# Designing a nanobody against flagellar protein FlbD

Target, flagellar protein FlbD from Actinomycetes: MITVTRLDSTRFAVNPDLIERIQESPDTTLHMVDGHVYVVREDMDAVIALVVDYRARVLGAAQALTSHAPAARTEV

Starting nanobody, numbered sequentially rather than by an antibody scheme: QVQLQESGGGLVQAGGSLRLSCAASGSSFSKYVMGWYRQAPGKQRELVAVILRASTEYADSVKGRFTISRDNAKNTVYLQMDSLRPEDTAVYYCNANPAHAPDIQYWGQGTQVTVSS

Predicted structure:
Amino acid sequence: MITVTRLDSTRFAVNPDLIERIQESPDTTLHMVDGHVYVVREDMDAVIALVVDYRARVLGAAQALTSHAPAARTEV
Amino acid sequence: QVQLQESGGGLVQAGGSLRLSCAASGSSFSKYVMGWYRQAPGKQRELVAVILRASTEYADSVKGRFTISRDNAKNTVYLQMDSLRPEDTAVYYCNANPAHAPDIQYWGQGTQVTVSS
Repeated sequence: MITVTRLDSTRFAVNPDLIERIQESPDTTLHMVDGHVYVVREDMDAVIALVVDYRARVLGAAQALTSHAPAARTEV
Repeated sequence: QVQLQESGGGLVQAGGSLRLSCAASGSSFSKYVMGWYRQAPGKQRELVAVILRASTEYADSVKGRFTISRDNAKNTVYLQMDSLRPEDTAVYYCNANPAHAPDIQYWGQGTQVTVSS
């Protein structure tokens, strides 16, 4: 899940695996695979960075699960 | 630092129209999310409308009747209020916050709107 901000400053979590496309014309919209559209305050590059960070955290956690020995390699 | 000054409030008959203006002073107006809030006596302040660069959101009670717009060249945001009802009677406040820092909020002094039946 990534957390994004509505126009009214409230926050919500969105599943990044369900984002079909991101548009910036000029405001950022998240077009979901189910047809919902969300307008968010973050610019497109900021949303992309949140998705990259989310996926990096998932990979890091998976690598930590496959480590059998060194505790120093068990990071989030 | 942003200073906001509302104008255009007053007394209007039900079914009438009124246009509020909010002049902003200070730098970087185009980077602010602009909004209109209202507060009736004994009630909490409520969101009426908000505008980012072009995208808008409205309270359900005003959809189809009110229109928010902005003119970045004049550092001004507007609220066109049509088909006014007595329940729209309130003090209307202009609001600005940086899009990237919504915790920082600037408020105008308010303008009274009174809708008579």

All structures and binding outcomes here are computational estimates, and none has been measured.

## 1. Pro98 to Leu

The Pro98 to Leu variant shows improved predicted binding. In the binder's CDR3, proline only grazes the target's Arg41, whereas Leu98 makes a backbone hydrogen bond to it. Since the bond comes from the main chain, the benefit may lie in freeing the loop from proline's ring. This variant becomes the working design.

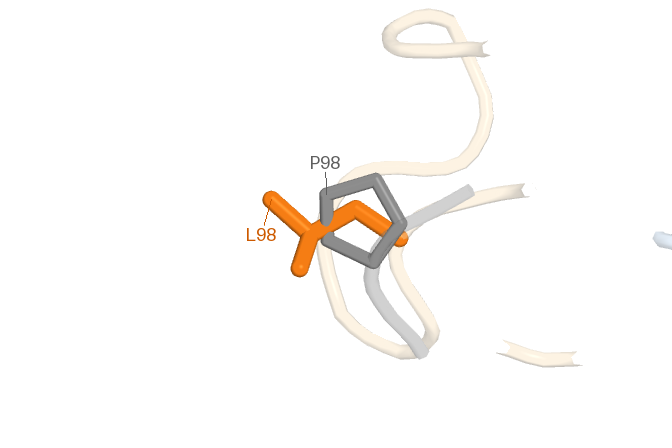
Pro98 to Leu, with the old side chain gray and the new one orange; target residues, blue in these close-ups, are too distant to be drawn here. Throughout, dashed lines are the polar contacts of just the one model drawn; a bond that most other predictions lack is treated as absent in the text.

## 2. Asn97 to Ser and Leu98 to Asn

With Asn97 to Ser and Leu98 to Asn, the modelled association seems to deteriorate. Both CDR3 positions lose their hydrogen bonds to the target's Arg41. New contacts elsewhere, including a salt bridge from binder Arg53 to target Glu24, evidently do not compensate. Neither swap can be blamed alone, and both are dropped.

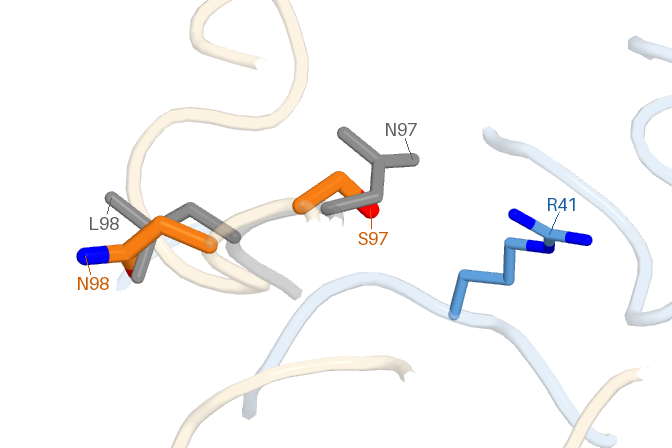
Asn97 to Ser and Leu98 to Asn near target Arg41, with the old binder laid onto the new pose.

## 3. Ser55 to Arg

Changing Ser55 to Arg is predicted to make binding far looser. This CDR2 serine hydrogen-bonds to the target's Asp27 through both backbone and side chain, and rests against Asp27 and Val39. Arginine might seem a natural partner for aspartate, but the variant has no reliable docked position, perhaps for lack of room. Serine stays.

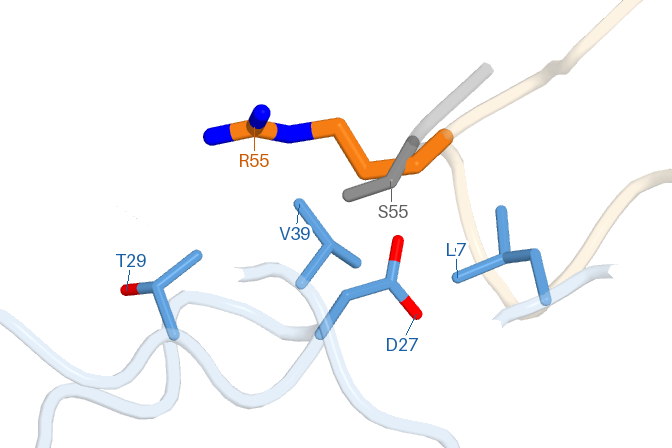
Ser55 to Arg, with target Leu7, Asp27, Thr29 and Val39.

## 4. Ala54 to Pro

The Ala54 to Pro variant shows greatly reduced predicted binding. Ala54, in CDR2, lies against the target's Pro26 and makes a backbone hydrogen bond to Asp27. Proline has no amide hydrogen to donate and restricts the backbone, either of which could explain why no convincing complex emerges. The swap is discarded.

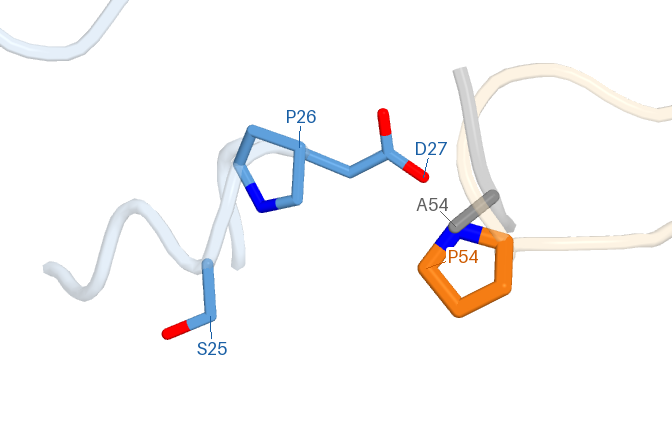
Ala54 to Pro, with target Ser25, Pro26 and Asp27.

## 5. Asn97 to Thr

With Asn97 to Thr, the computed association seems to weaken. Asparagine hydrogen-bonds to the target's Arg41, while threonine scarcely reaches it, although binder Leu52 and His100 pick up contacts with target Arg41 and Asp43, respectively. Like serine, threonine probably holds its polar group too near the backbone. Asn97 is retained.

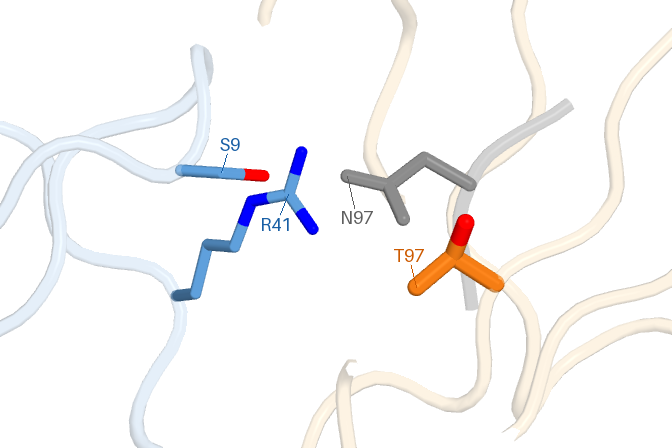
Asn97 to Thr, with target Ser9 and Arg41.

## 6. Asn97 to Asp

Asn97 to Asp is expected to bind more loosely than the working design. The hydrogen bond to the target's Arg41 becomes a salt bridge, which looks favorable, so this contact does not explain the result. One possibility is that stripping water from a carboxylate costs more than the pairing returns. The neutral amide stays.

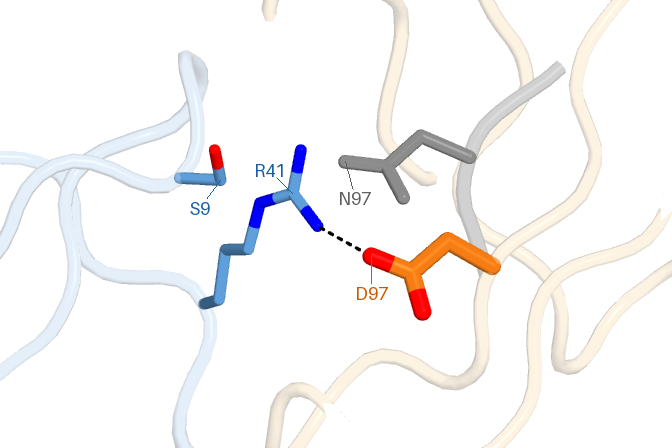
Asn97 to Asp, with target Ser9 and Arg41.

## 7. Ala54 to Asn

The Ala54 to Asn variant shows much weaker predicted binding. Alanine's contacts with the target's Pro26 and Asp27 give way to an uncertain placement of the binder. Asparagine keeps the backbone NH that proline lacks, so the two results together suggest that alanine's compact shape also matters. Ala54 remains.

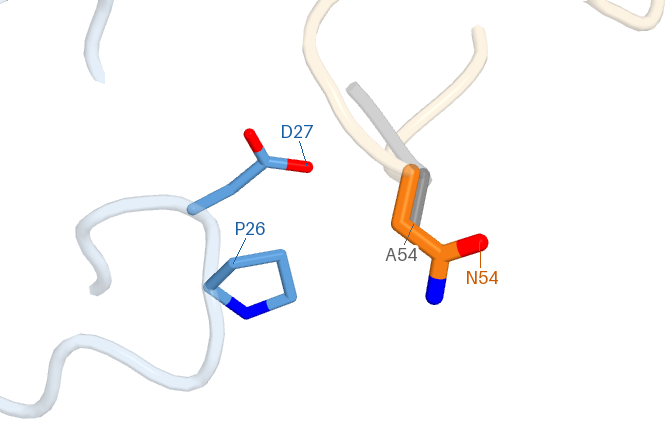
Ala54 to Asn, with target Pro26 and Asp27.

## 8. Leu52 to Ile

With Leu52 to Ile, the modelled association seems to deteriorate sharply. Leucine, in CDR2, sits against the target's Leu7 and Asp27, but its isomer yields no dependable binding arrangement. Isoleucine is similarly hydrophobic and branches closer to the backbone, which may distort the loop. The swap is not kept.

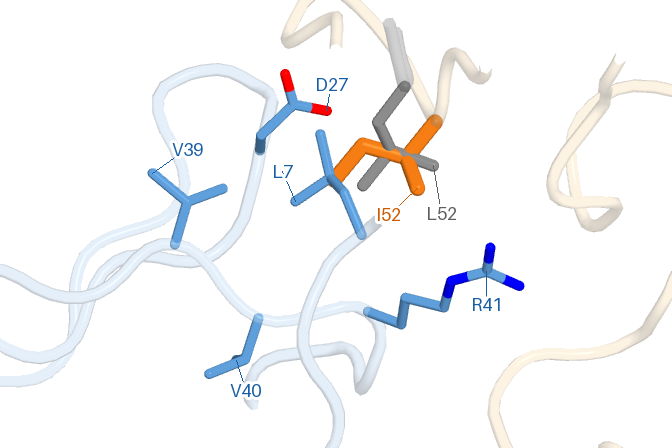
Leu52 to Ile, with target Leu7, Asp27, Val39, Val40 and Arg41.

## 9. Leu52 to Trp

Leu52 to Trp is predicted to bind more tightly than the working design. Tryptophan keeps the contact with the target's Leu7 and gives up the one with Asp27, while binder Ser55 loses touch with target Val39. No new partner accounts for the gain, though a broad ring may cover the hydrophobic Leu7 better. Trp52 is carried forward.

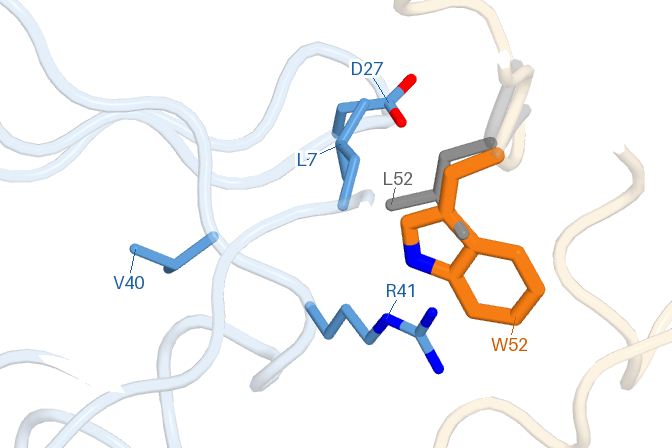
Leu52 to Trp, with target Leu7, Asp27, Val40 and Arg41.

## 10. Ser55 to Asn

The Ser55 to Asn variant shows a large fall in predicted binding. In the working design, serine nestles against the target's Asp27 and bonds to it through the backbone. With asparagine, the complex cannot be modelled with confidence. As with arginine, added bulk is the likely difficulty, and serine is kept.

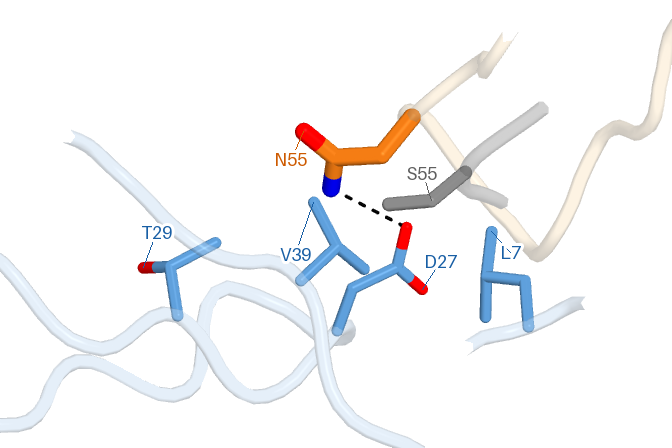
Ser55 to Asn, with target Leu7, Asp27, Thr29 and Val39.

## 11. Glu57 to Asp

With Glu57 to Asp, the computed association seems to weaken greatly. This CDR2 glutamate leans on the target's Leu7 despite lying near the like-charged Asp8. Aspartate, one methylene shorter, only brushes Leu7, and a new contact between binder Pro102 and target Ser9 does not make up the difference. Reach appears to matter, and Glu57 stays.

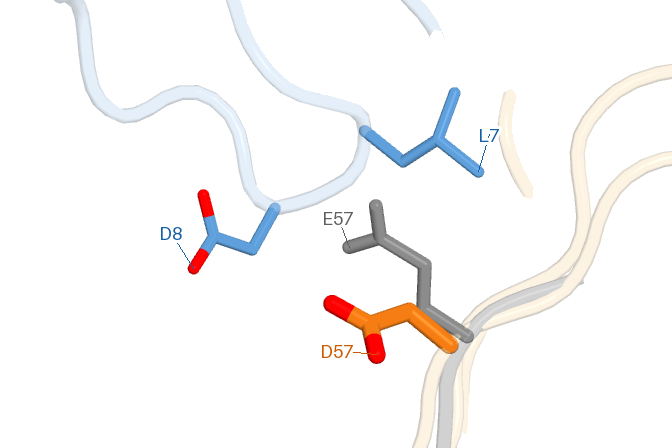
Glu57 to Asp, with target Leu7 and Asp8.

## 12. Val50 to Tyr and Glu57 to Ala

Combining Val50 to Tyr with Glu57 to Ala is expected to loosen binding considerably. Both original CDR2 residues touch the target's Leu7, and the variant settles into no trustworthy pose. Tyrosine may crowd the site, or alanine may leave Leu7 uncovered; this step cannot separate the two. Both swaps are dropped.

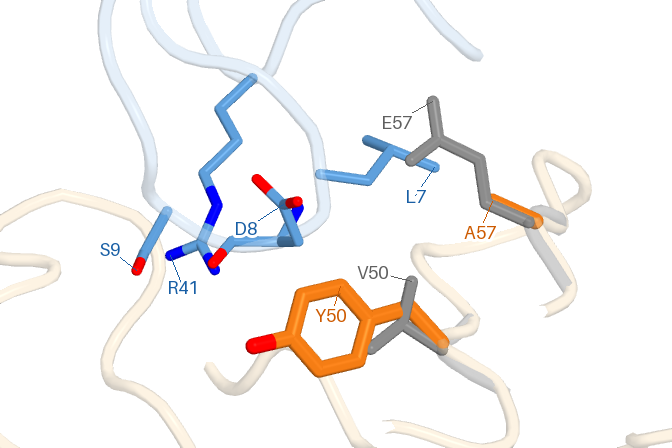
Val50 to Tyr and Glu57 to Ala, laid onto the earlier design's pose, with target Leu7, Asp8, Ser9 and Arg41.

## 13. Pro102 to Arg

The Pro102 to Arg variant shows stronger predicted binding. Proline, in CDR3, only skims the target's Thr5, Ser9 and Arg41. The long arginine hydrogen-bonds to the backbone of Ser9 and lies along Ser9 and Arg11. These contacts apparently outweigh the nearby positive charge of Arg11, and Arg102 joins the working design.

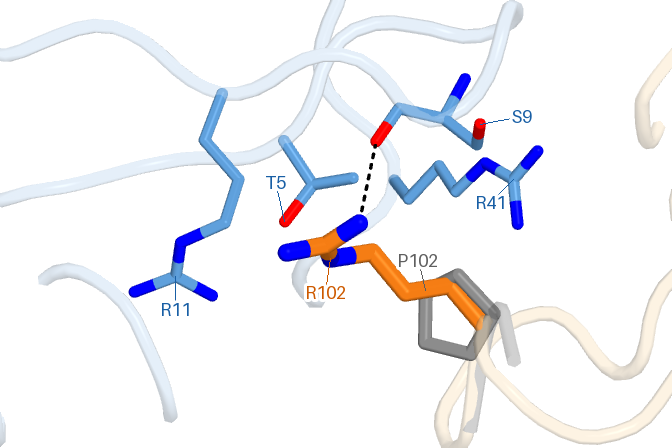
Pro102 to Arg, with target Thr5, Ser9, Arg11 and Arg41.

## 14. Trp52 to Asn and Arg53 to Met

With Trp52 to Asn and Arg53 to Met, the modelled association seems to decline steeply. Asn52 still touches the target's Leu7 and adds a hydrogen bond to Asp27. Met53 keeps its own backbone bond to Asp27 but loses arginine's bond to the backbone of target Pro26. That loss, the missing aromatic ring, or both could be responsible. Neither swap is kept.

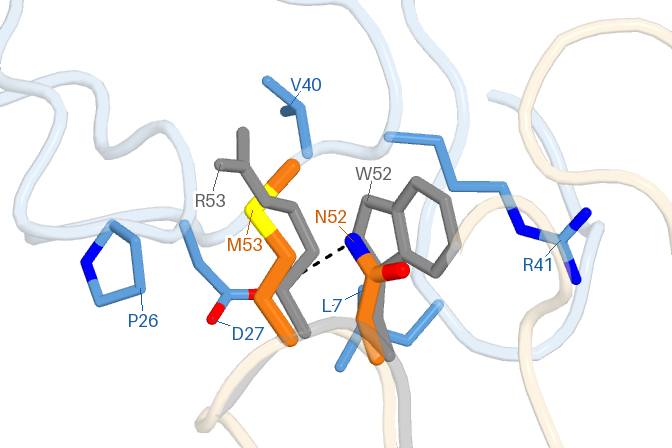
Trp52 to Asn and Arg53 to Met, with target Leu7, Pro26, Asp27, Val40 and Arg41.

## 15. Val33 to Ala

Val33 to Ala is predicted to bind far more loosely than the working design. This CDR1 valine presses against the target's Arg41, which alanine hardly reaches. Binder Trp52 now contacts Arg41, while binder Arg53 loses its backbone bond to target Asp27. Removing valine's methyl groups may leave a gap that unsettles CDR2. Val33 stays.

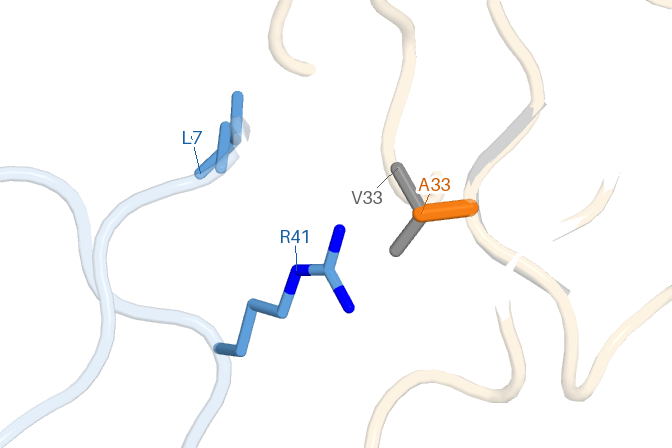
Val33 to Ala, with target Leu7 and Arg41.

## 16. Glu57 to Asp with Arg102 present

The Glu57 to Asp variant, now carrying Arg102, shows reduced predicted binding, though by less than in step 11. Aspartate loses the contact with the target's Leu7 yet remains near Asp8. It seems to keep glutamate's electrostatic drawback without its packing benefit, so glutamate is again retained.

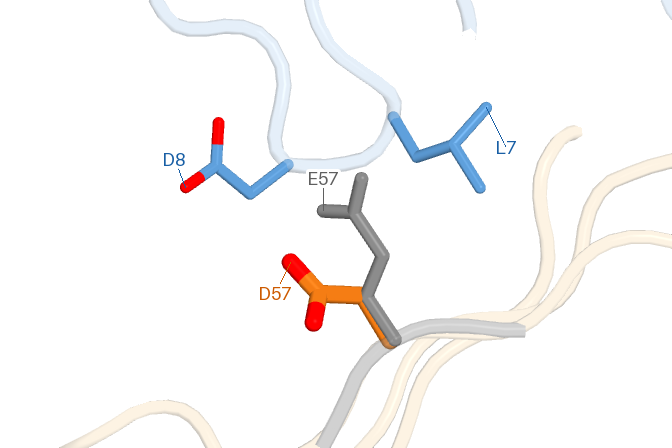
Glu57 to Asp, with target Leu7 and Asp8.

## 17. Trp52 to Phe and Ser55 to Ala

With Trp52 to Phe and Ser55 to Ala, the computed association seems to improve. Phenylalanine keeps the contact with the target's Leu7 and also meets Arg41, a side chain that can lie favorably against aromatic rings. Ala55 preserves serine's packing and backbone bond to target Asp27, so the hydroxyl appears dispensable. The gain cannot be assigned to either swap, and both enter the working design.

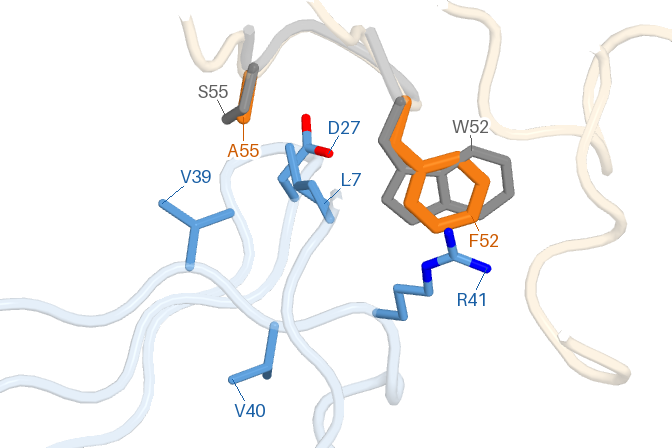
Trp52 to Phe and Ser55 to Ala, with target Leu7, Asp27, Val39, Val40 and Arg41.

## 18. Val33 to Asp

Val33 to Asp is expected to make binding much looser. Although aspartate could in principle pair with the target's Arg41, valine's contact is replaced by no well-defined complex. Together with the alanine result, this suggests that the position needs nonpolar bulk against Arg41. Valine remains.

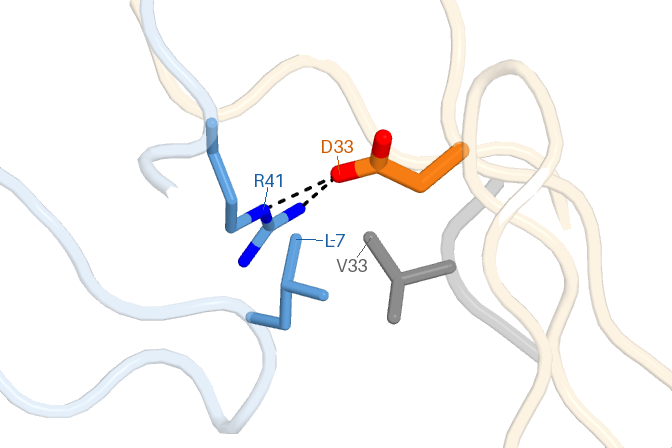
Val33 to Asp, with target Leu7 and Arg41.

## The resulting design

The best design comes from step 17 and differs from the start by Leu52 to Phe, Ser55 to Ala, Pro98 to Leu and Pro102 to Arg. Its interface is modelled with confidence, and its predicted binding is far better than the starting nanobody's.

Final sequence: QVQLQESGGGLVQAGGSLRLSCAASGSSFSKYVMGWYRQAPGKQRELVAVIFRAATEYADSVKGRFTISRDNAKNTVYLQMDSLRPEDTAVYYCNANLAHARDIQYWGQGTQVTVSS

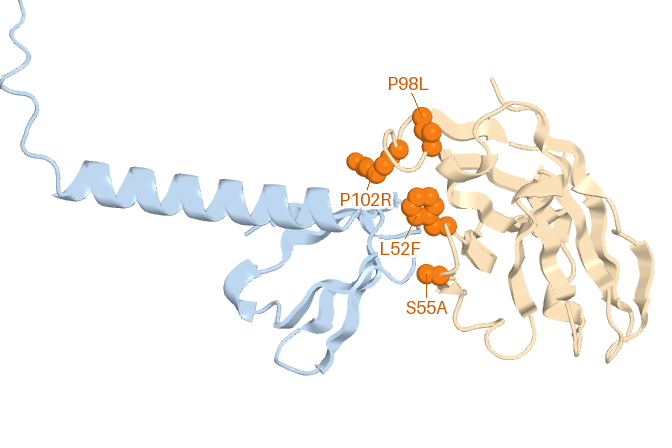
The final complex, with the target pale blue, the binder pale orange and the side chains that differ from the start as orange spheres.

## What FlbD wants from a binder

The predictions favor a close fit between binder residues 53 to 55 and the target's Pro26–Asp27 loop, held largely by hydrogen bonds involving backbone atoms. They support keeping Arg53, with alanine at 54 and alanine or serine at 55. Proline or asparagine at 54 and larger side chains at 55 are best avoided.

Around the target's Leu7, the models favor Val50, an aromatic ring at 52 and the reach of Glu57. Even the conservative changes to isoleucine at 52 and aspartate at 57 fare poorly.

At the target's Arg41, they favor nonpolar packing from Val33 and a neutral hydrogen bond from Asn97. Shorter side chains and aspartates do worse at both positions. Leucine is preferred to proline at 98, although its bond to Arg41 does not persist in the final model. Arg102 extends the interface to the target's Thr5, Ser9 and Arg11.

Across this surface, fit guides the predictions better than charge: opposite charges introduced near the target's Asp27 and Arg41 do not help, while well-packed residues are tolerated beside like charges at Asp8 and Arg11.